Engineer: A cysteine sits in a loop between a glycine and a proline, at the site our antibody Fv faces. The target is a 4-oxalocrotonate tautomerase domain-containing protein from Maritalea.

Target: MPLLHVKALPQSTQVNVPEVLRKTCIAIADAYGCPVEYVSATWQEIAPDHYVVGGQGGAVRQPTHTHPPVAELLCLKGKDEATIEATLQAAGQSLGEGLGLGGNVFVTYHQVGKGRIYDDGAVYK

Starting Fv: VH: EVQLVESGGGLVQPKGSLKLSCAASGFTFSDYTMNWVRQAPGKGLEWVARILDKDFKYVTYYADSVKDRFTISRDDSQSMLYLQMNNLKTEDTAMYYCVRERFDYWGQGTSVTVSS VL: DIQMTQSPASLSASVGETVTITCRASGNVLVLLAWFQQKQGKSPQLLVYNTNRLKDGVPSRFSGSGSGTQYSLKINSLQPEDFGSYYCQHPTATTPTFGGGTKLEIK

Backbone model:
Amino acid sequence: MPLLHVKALPQSTQVNVPEVLRKTCIAIADAYGCPVEYVSATWQEIAPDHYVVGGQGGAVRQPTHTHPPVAELLCLKGKDEATIEATLQAAGQSLGEGLGLGGNVFVTYHQVGKGRIYDDGAVYK
Amino acid sequence: EVQLVESGGGLVQPKGSLKLSCAASGFTFSDYTMNWVRQAPGKGLEWVARILDKDFKYVTYYADSVKDRFTISRDDSQSMLYLQMNNLKTEDTAMYYCVRERFDYWGQGTSVTVSS
Amino acid sequence: DIQMTQSPASLSASVGETVTITCRASGNVLVLLAWFQQKQGKSPQLLVYNTNRLKDGVPSRFSGSGSGTQYSLKINSLQPEDFGSYYCQHPTATTPTFGGGTKLEIK
Repeated sequence: MPLLHVKALPQSTQVNVPEVLRKTCIAIADAYGCPVEYVSATWQEIAPDHYVVGGQGGAVRQPTHTHPPVAELLCLKGKDEATIEATLQAAGQSLGEGLGLGGNVFVTYHQVGKGRIYDDGAVYK
Repeated sequence: EVQLVESGGGLVQPKGSLKLSCAASGFTFSDYTMNWVRQAPGKGLEWVARILDKDFKYVTYYADSVKDRFTISRDDSQSMLYLQMNNLKTEDTAMYYCVRERFDYWGQGTSVTVSS
Repeated sequence: DIQMTQSPASLSASVGETVTITCRASGNVLVLLAWFQQKQGKSPQLLVYNTNRLKDGVPSRFSGSGSGTQYSLKINSLQPEDFGSYYCQHPTATTPTFGGGTKLEIK
């Protein structure tokens, strides 16, 4: 059950963040190999000046080539390396295209084992 | 060593039924989505059906050409994949392959011929 | 659903030549594209996944490339064992689709 957490500076007013997240969930589902209803994404806006790169001061709004949105992809089920690579590629490309940032996106993959998740009233085994 | 071994193919008349089986070994079968792919004589590959694992509630998907006639199922305790084929048509004549999740491992195939 | 258009449908070449097979998707597949080889009388085998990643054991004379809707498989310095049929595929979560295939024949 992939869960994408995105942290980013304020985006251009032309960016429809909910639509970018929806399309990114579809891309993740296709690459990961699960129904799209098992994929979720959340967005957390970074306050102006609260994202520093390379010892420089913070940025106020999303630059095109620096301060990439930072996304964490949390997955329950272990997958092979080919699937992990495809899922990261899909998430990064979909975010980059939808945000108008090209390859200026940073995504990490994190696995959570069975017995470590409470979902729908029970600990998932 | 991942192994997928299909069985249950044969000659059947139109409107008949047939059930294919696939025995899986060499991996944790219950962790993988499974597929059936077919190839008509002299033709290309056609994906037929897939069934997801328990974590995704065994959701199934079918090609339009077989929807409502074919049923994919699995028995994780025996590491078996099945394809129940009903109301068979001559265009269902093909080699049927059992295929693992990302199409990385294929069985040898079992031949199905639908002819009067 | 994404449709995969593969070309050419057949190709004749000599041992030692370099050939390229193409696959065009009806929509952006975000580099989620695989290539399969099927030798006569055998099951298909995965060659390339995620556009340009070789499956273990596949010779380095095979290479994949592409982005968006346009993808290619290149075979450098053809060997006798390379003749057969080649298929591209977009492995979606719901309805995976194959290209129509390319038969690579010895000239």

Analyst: That is target C34, numbering sequentially along each chain rather than by an antibody scheme. Every structure and binding outcome here is computed, not measured.

Engineer: Light R53 packs against target E85 and forms a salt bridge with it. Does R53->L help or hurt?

Analyst: It hurts predicted binding. Leucine still touches E85 but cannot pair with its charge, the likely cost. Light N50 also shifts its hydrogen bond from target A82 to Q89.

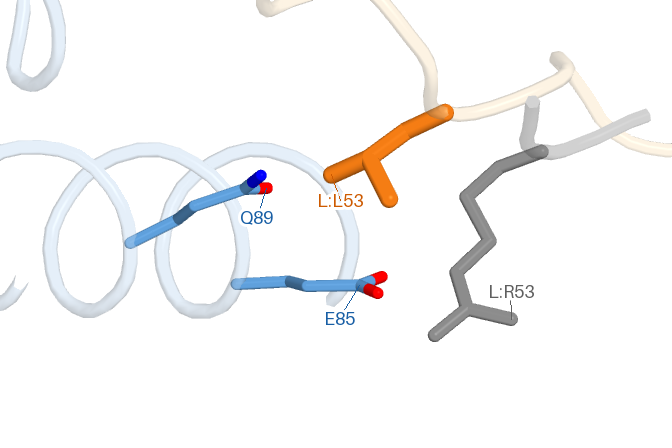
Light R53->L beside target E85 and Q89, with the old side chain gray, the new one orange and target residues blue. The close-ups each come from a single predicted structure, whose polar contacts are dashed; only those that persist from model to model count as bonds in the text.

Engineer: Take heavy D55->E, heavy D104->E and light L30->Q. D55 bonds to target K114 and Y124, D104 lies near target D80, and L30 only grazes the surface. Does binding improve?

Analyst: No, predicted binding is on a par. Heavy E55 trades the K114 salt bridge for target M1 and L76, heavy E104 still faces a like charge, and light Q30 remains peripheral. Heavy D31 and D53 pick up target K114 and K79, perhaps offsetting the loss.

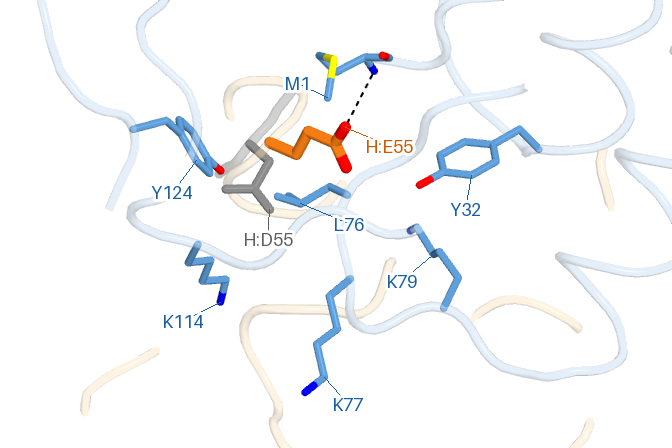
Heavy D55->E with target M1, L76, K114 and Y124.

Engineer: Heavy D53 has no steady contact. Where does D53->E land relative to the running best?

Analyst: On par in the predictions. The longer acid reaches target K79, but heavy E101 already pairs with that lysine, so a second partner may add little.

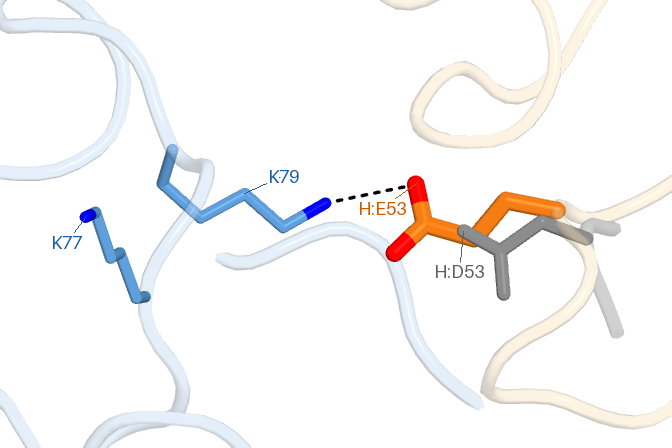
Heavy D53->E with target K77 and K79.

Engineer: Heavy R102 hydrogen-bonds to the backbone of target A31 and rests on T83. Does R102->D help or hurt?

Analyst: It hurts predicted binding severely, leaving no reliable pose to read. Aspartate lacks arginine's reach and hydrogen-bond donors, and probably adds unwelcome negative charge near target D80.

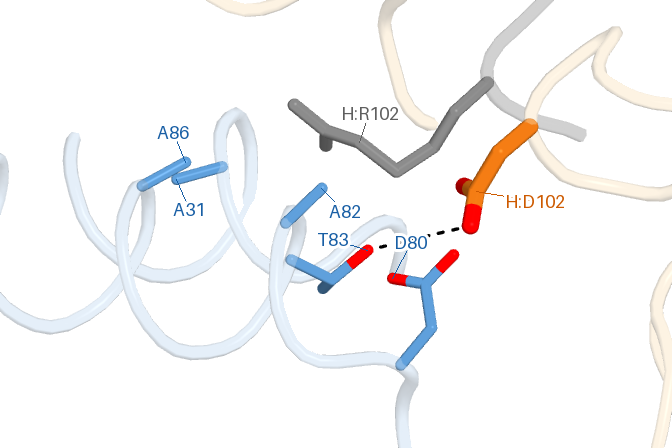
Heavy R102->D with target A31, D80 and T83.

Engineer: Light P96 makes no lasting target contact. Is binding better with P96->V?

Analyst: Yes, predicted binding improves, making this the running best. Valine makes no steady contact either, so the effect is presumably indirect, perhaps through loop shape. Heavy D55 and F56 now touch target K77 and light A93 reaches target A29, while heavy R102 loses its hydrogen bond to target A31.

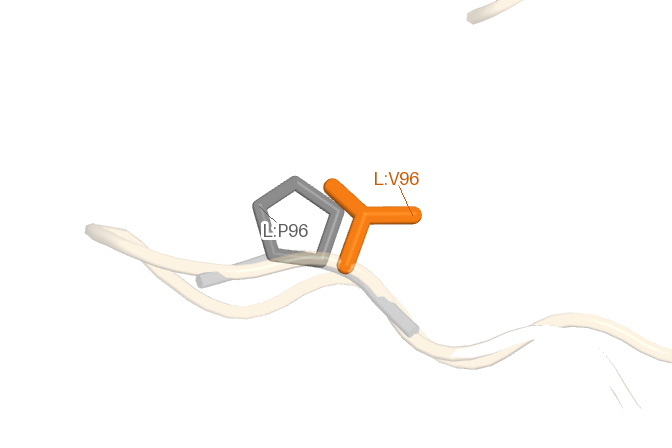
Light P96->V, with no target residue close enough to draw.

Engineer: Heavy D53 now pairs with target K77, and light L30 skims target A90 and Q93. Where does heavy D53->N with light L30->V land?

Analyst: About level in the predictions, so neither is kept. Light V30 packs against target A90 and Q93, and its backbone bonds to Q93, but heavy N53, D55 and F56 lose target K77. Gains and losses may cancel.

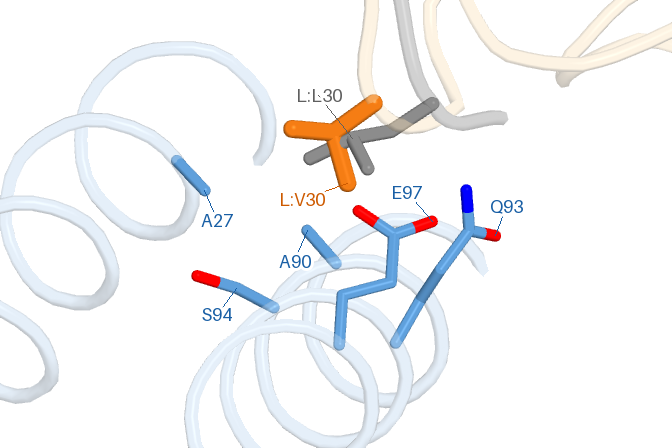
Light L30->V with target A90, Q93 and E97.

Engineer: Light A93 touches target A29, and its backbone bonds to target D30. Does A93->V help or hurt?

Analyst: Neither, as modelled. Valine keeps the backbone bond and lies against target G33 and C34 instead, apparently exchanging one small contact patch for another.

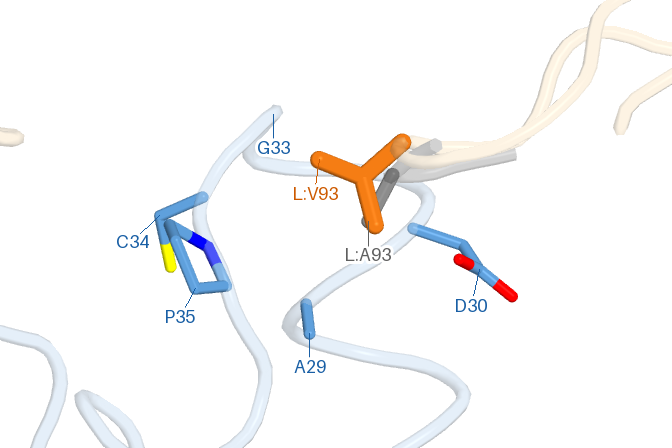
Light A93->V with target A29, D30, G33 and C34.

Engineer: Combine heavy D53->E, light P91->S and light A93->V. D53 and A93 start with those same contacts, and P91 has no steady one. Does binding improve?

Analyst: Yes, it is predicted to, and all three carry forward. Heavy E53 switches from target K77 to K79, light V93 covers target G33 and C34, and heavy F56 gains target Y32. Light S91 has no steady contact. The other two changes were neutral singly, but serine never appears alone, so it could be serine or the combination.

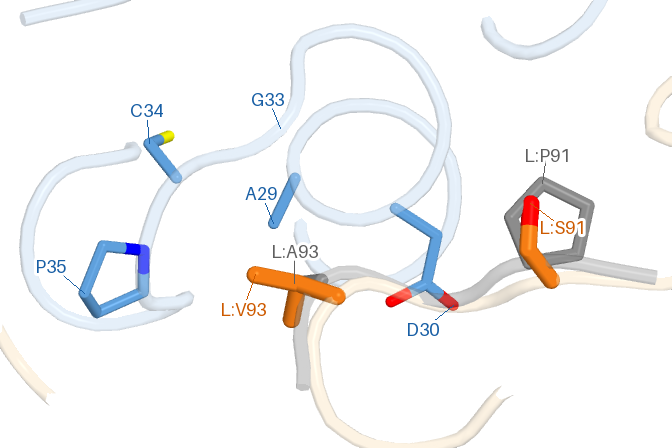
Light A93->V and P91->S with target D30, G33 and C34.

Engineer: Heavy F56 lies against target Y32, C34, P35 and Y38, and heavy R102 against target A82 and T83. Where does F56->I with R102->Y land?

Analyst: Far below the running best in predicted binding. Isoleucine loses Y32, while tyrosine bonds to the backbone of target A31 but loses A82. Giving up the broad ring or the positive charge could each be costly, and this design cannot separate them.

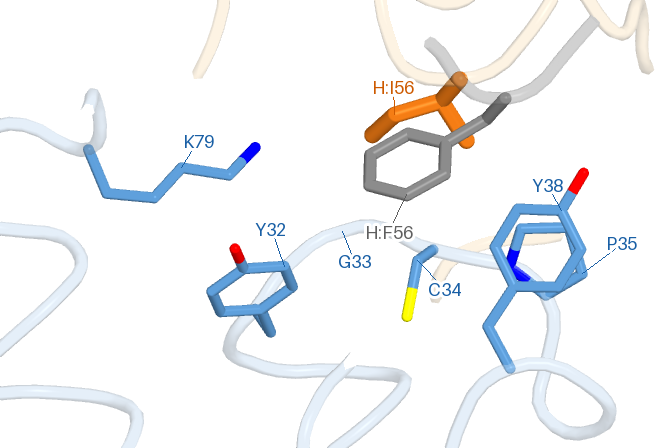
Heavy F56->I with target Y32, C34, P35 and Y38.

Engineer: Light T92 touches target D30. Does T92->K help or hurt?

Analyst: Neither, by prediction. Lysine touches D30 without forming a salt bridge, so its charge seems to go unused.

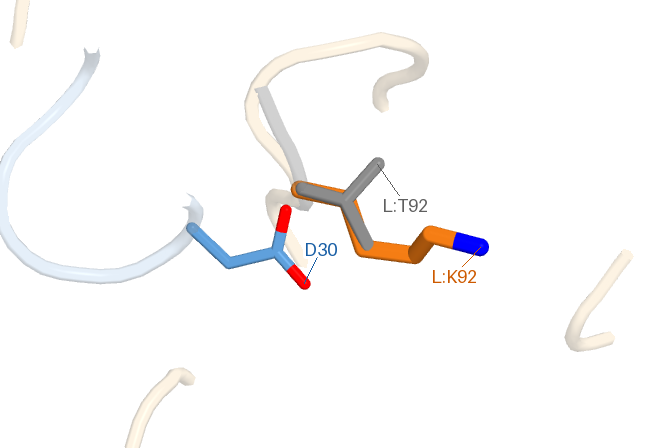
Light T92->K beside target D30.

Engineer: What about light T92->P at that D30 contact, plus heavy T33->S, where threonine has no steady partner? Is binding better?

Analyst: Yes, computed binding improves, and this becomes the running best. Light P92 keeps target D30, light V93 now packs against it too, and heavy V59 gains target P35. Heavy S33 stays out of steady contact. Proline may stiffen its loop, or serine may let neighbors settle, but neither is isolated.

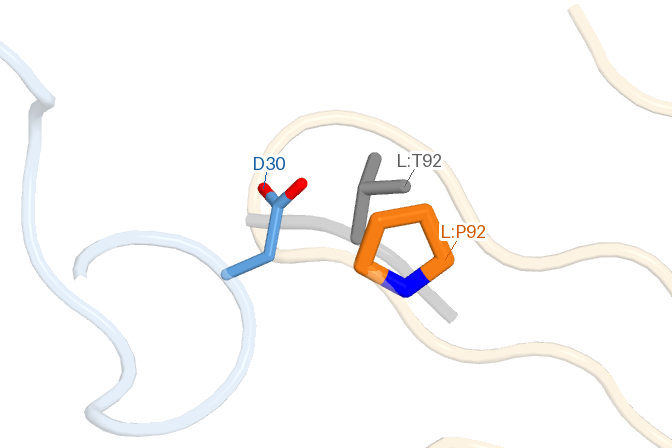
Light T92->P beside target D30.

Engineer: Heavy D55 pairs with target K114 and hydrogen-bonds to Y124. Light N50 bonds to the backbone of target A82 and touches A86. Where does D55->N with N50->Y land?

Analyst: Far below the running best, as predicted binding goes. Heavy N55 keeps Y124 but loses the salt bridge. Light Y50 packs against both alanines without the hydrogen bond, and light V31 loses target A86. Either lost polar interaction could matter.

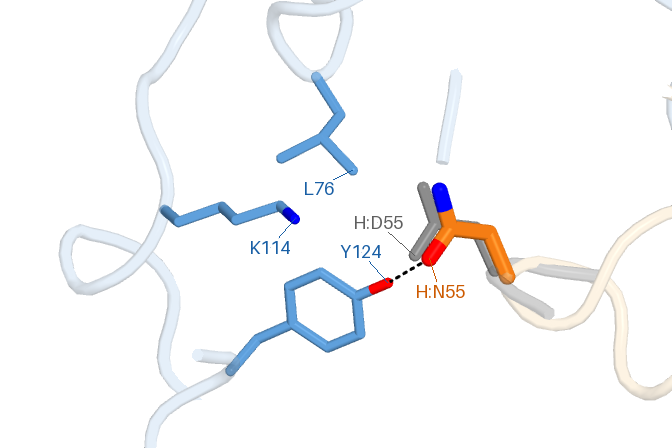
Heavy D55->N with target L76, K114 and Y124.

Engineer: Consider heavy D55->N, again at target K114 and Y124, with heavy L52->V and light V93->K. L52 touches target P35, and V93 covers target D30, G33 and C34. Help or hurt?

Analyst: They hurt predicted binding greatly. Light K93 spreads across the target loop and forms a salt bridge with D30, but the shorter heavy V52 loses P35, and heavy N55 again lacks K114. Both designs with N55 fall sharply, suggesting the acid matters, though other changes accompany it each time.

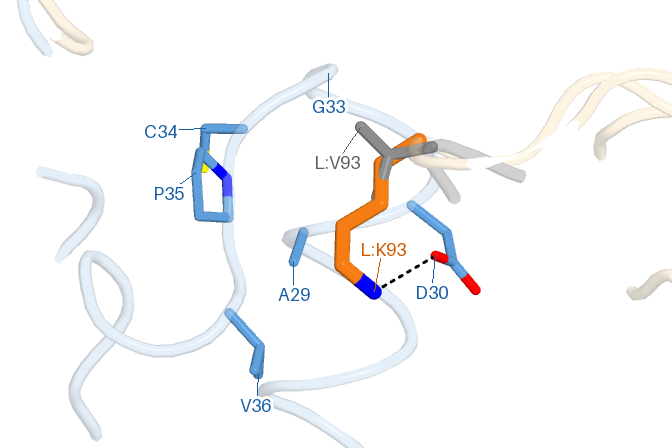
Light V93->K with target D30, G33, C34 and P35.

Engineer: In the light chain, take V31->Q, N50->Y and P92->Y. V31 touches target A86 and Q89, N50 meets A82 and A86, and P92 touches D30. Does binding improve?

Analyst: No, predicted binding declines steeply, with no trustworthy pose. Three larger side chains may crowd the target's helices. Y50 has now featured in two large drops, but never alone.

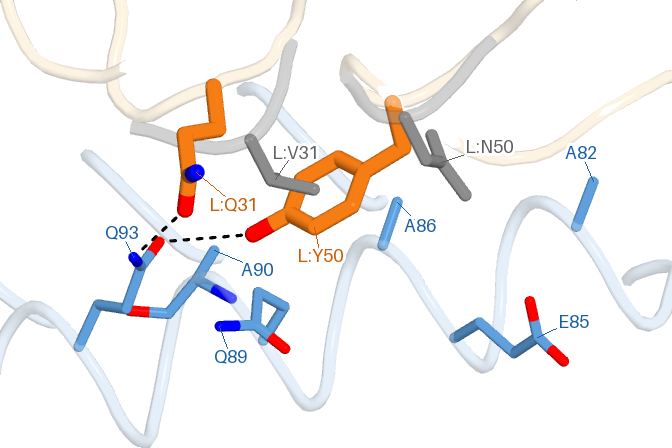
Light N50->Y and V31->Q with target A82, A86 and Q89.

Engineer: Light L32 packs against target D30 and A31. Where does L32->F land?

Analyst: Below the running best in the predictions. The ring also reaches target A27 and A90, but heavy V59 loses target P35. The extra bulk may nudge the whole Fv out of position.

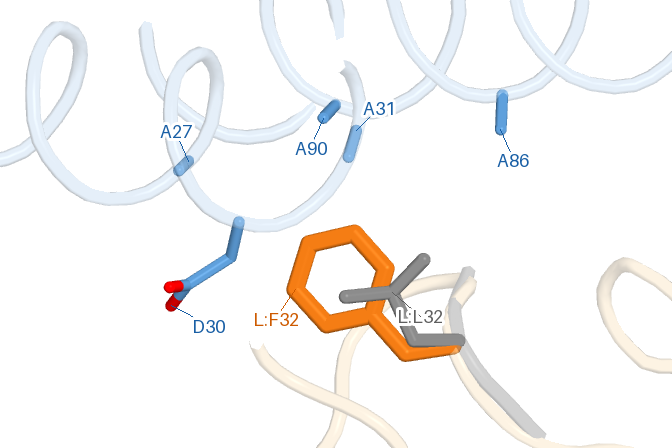
Light L32->F with target A27, D30, A31 and A90.

Engineer: Which design is best overall?

Analyst: The one with heavy T33->S and D53->E, and light P91->S, T92->P, A93->V and P96->V. Its predicted binding is far better than the start's, with a confidently modelled interface.

Final Fv: VH: EVQLVESGGGLVQPKGSLKLSCAASGFTFSDYSMNWVRQAPGKGLEWVARILEKDFKYVTYYADSVKDRFTISRDDSQSMLYLQMNNLKTEDTAMYYCVRERFDYWGQGTSVTVSS VL: DIQMTQSPASLSASVGETVTITCRASGNVLVLLAWFQQKQGKSPQLLVYNTNRLKDGVPSRFSGSGSGTQYSLKINSLQPEDFGSYYCQHSPVTTVTFGGGTKLEIK

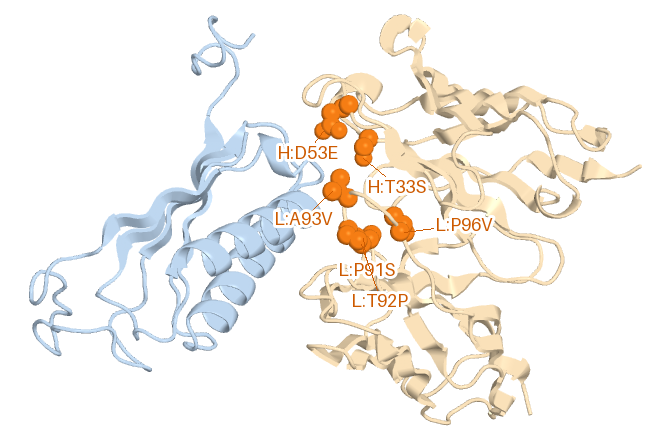
The final complex, with the target pale blue, the binder pale orange and side chains that differ from the start as orange spheres.

Engineer: What does this target want from a binder?

Analyst: The predictions favor nonpolar cover around target C34 and P35, from aromatic heavy F56, heavy L52 and V59, and light V93. They favor acids facing the target's lysines, with heavy D55 at K114 and heavy E53 and E101 at K79. Arginine suits light 53, opposite target E85, and heavy 102, against target A82 and T83. Along the alanine-rich helices, they prefer modest side chains: light V31, L32 and hydrogen-bonding N50. Light S91, P92 and V96 may help through loop shape, though only V96 is isolated.

They disfavor an acid at heavy 102, leucine at light 53 and phenylalanine at light 32. Less certainly, they argue against neutralizing heavy D55, shrinking heavy L52 or F56, and placing tyrosine at light 50.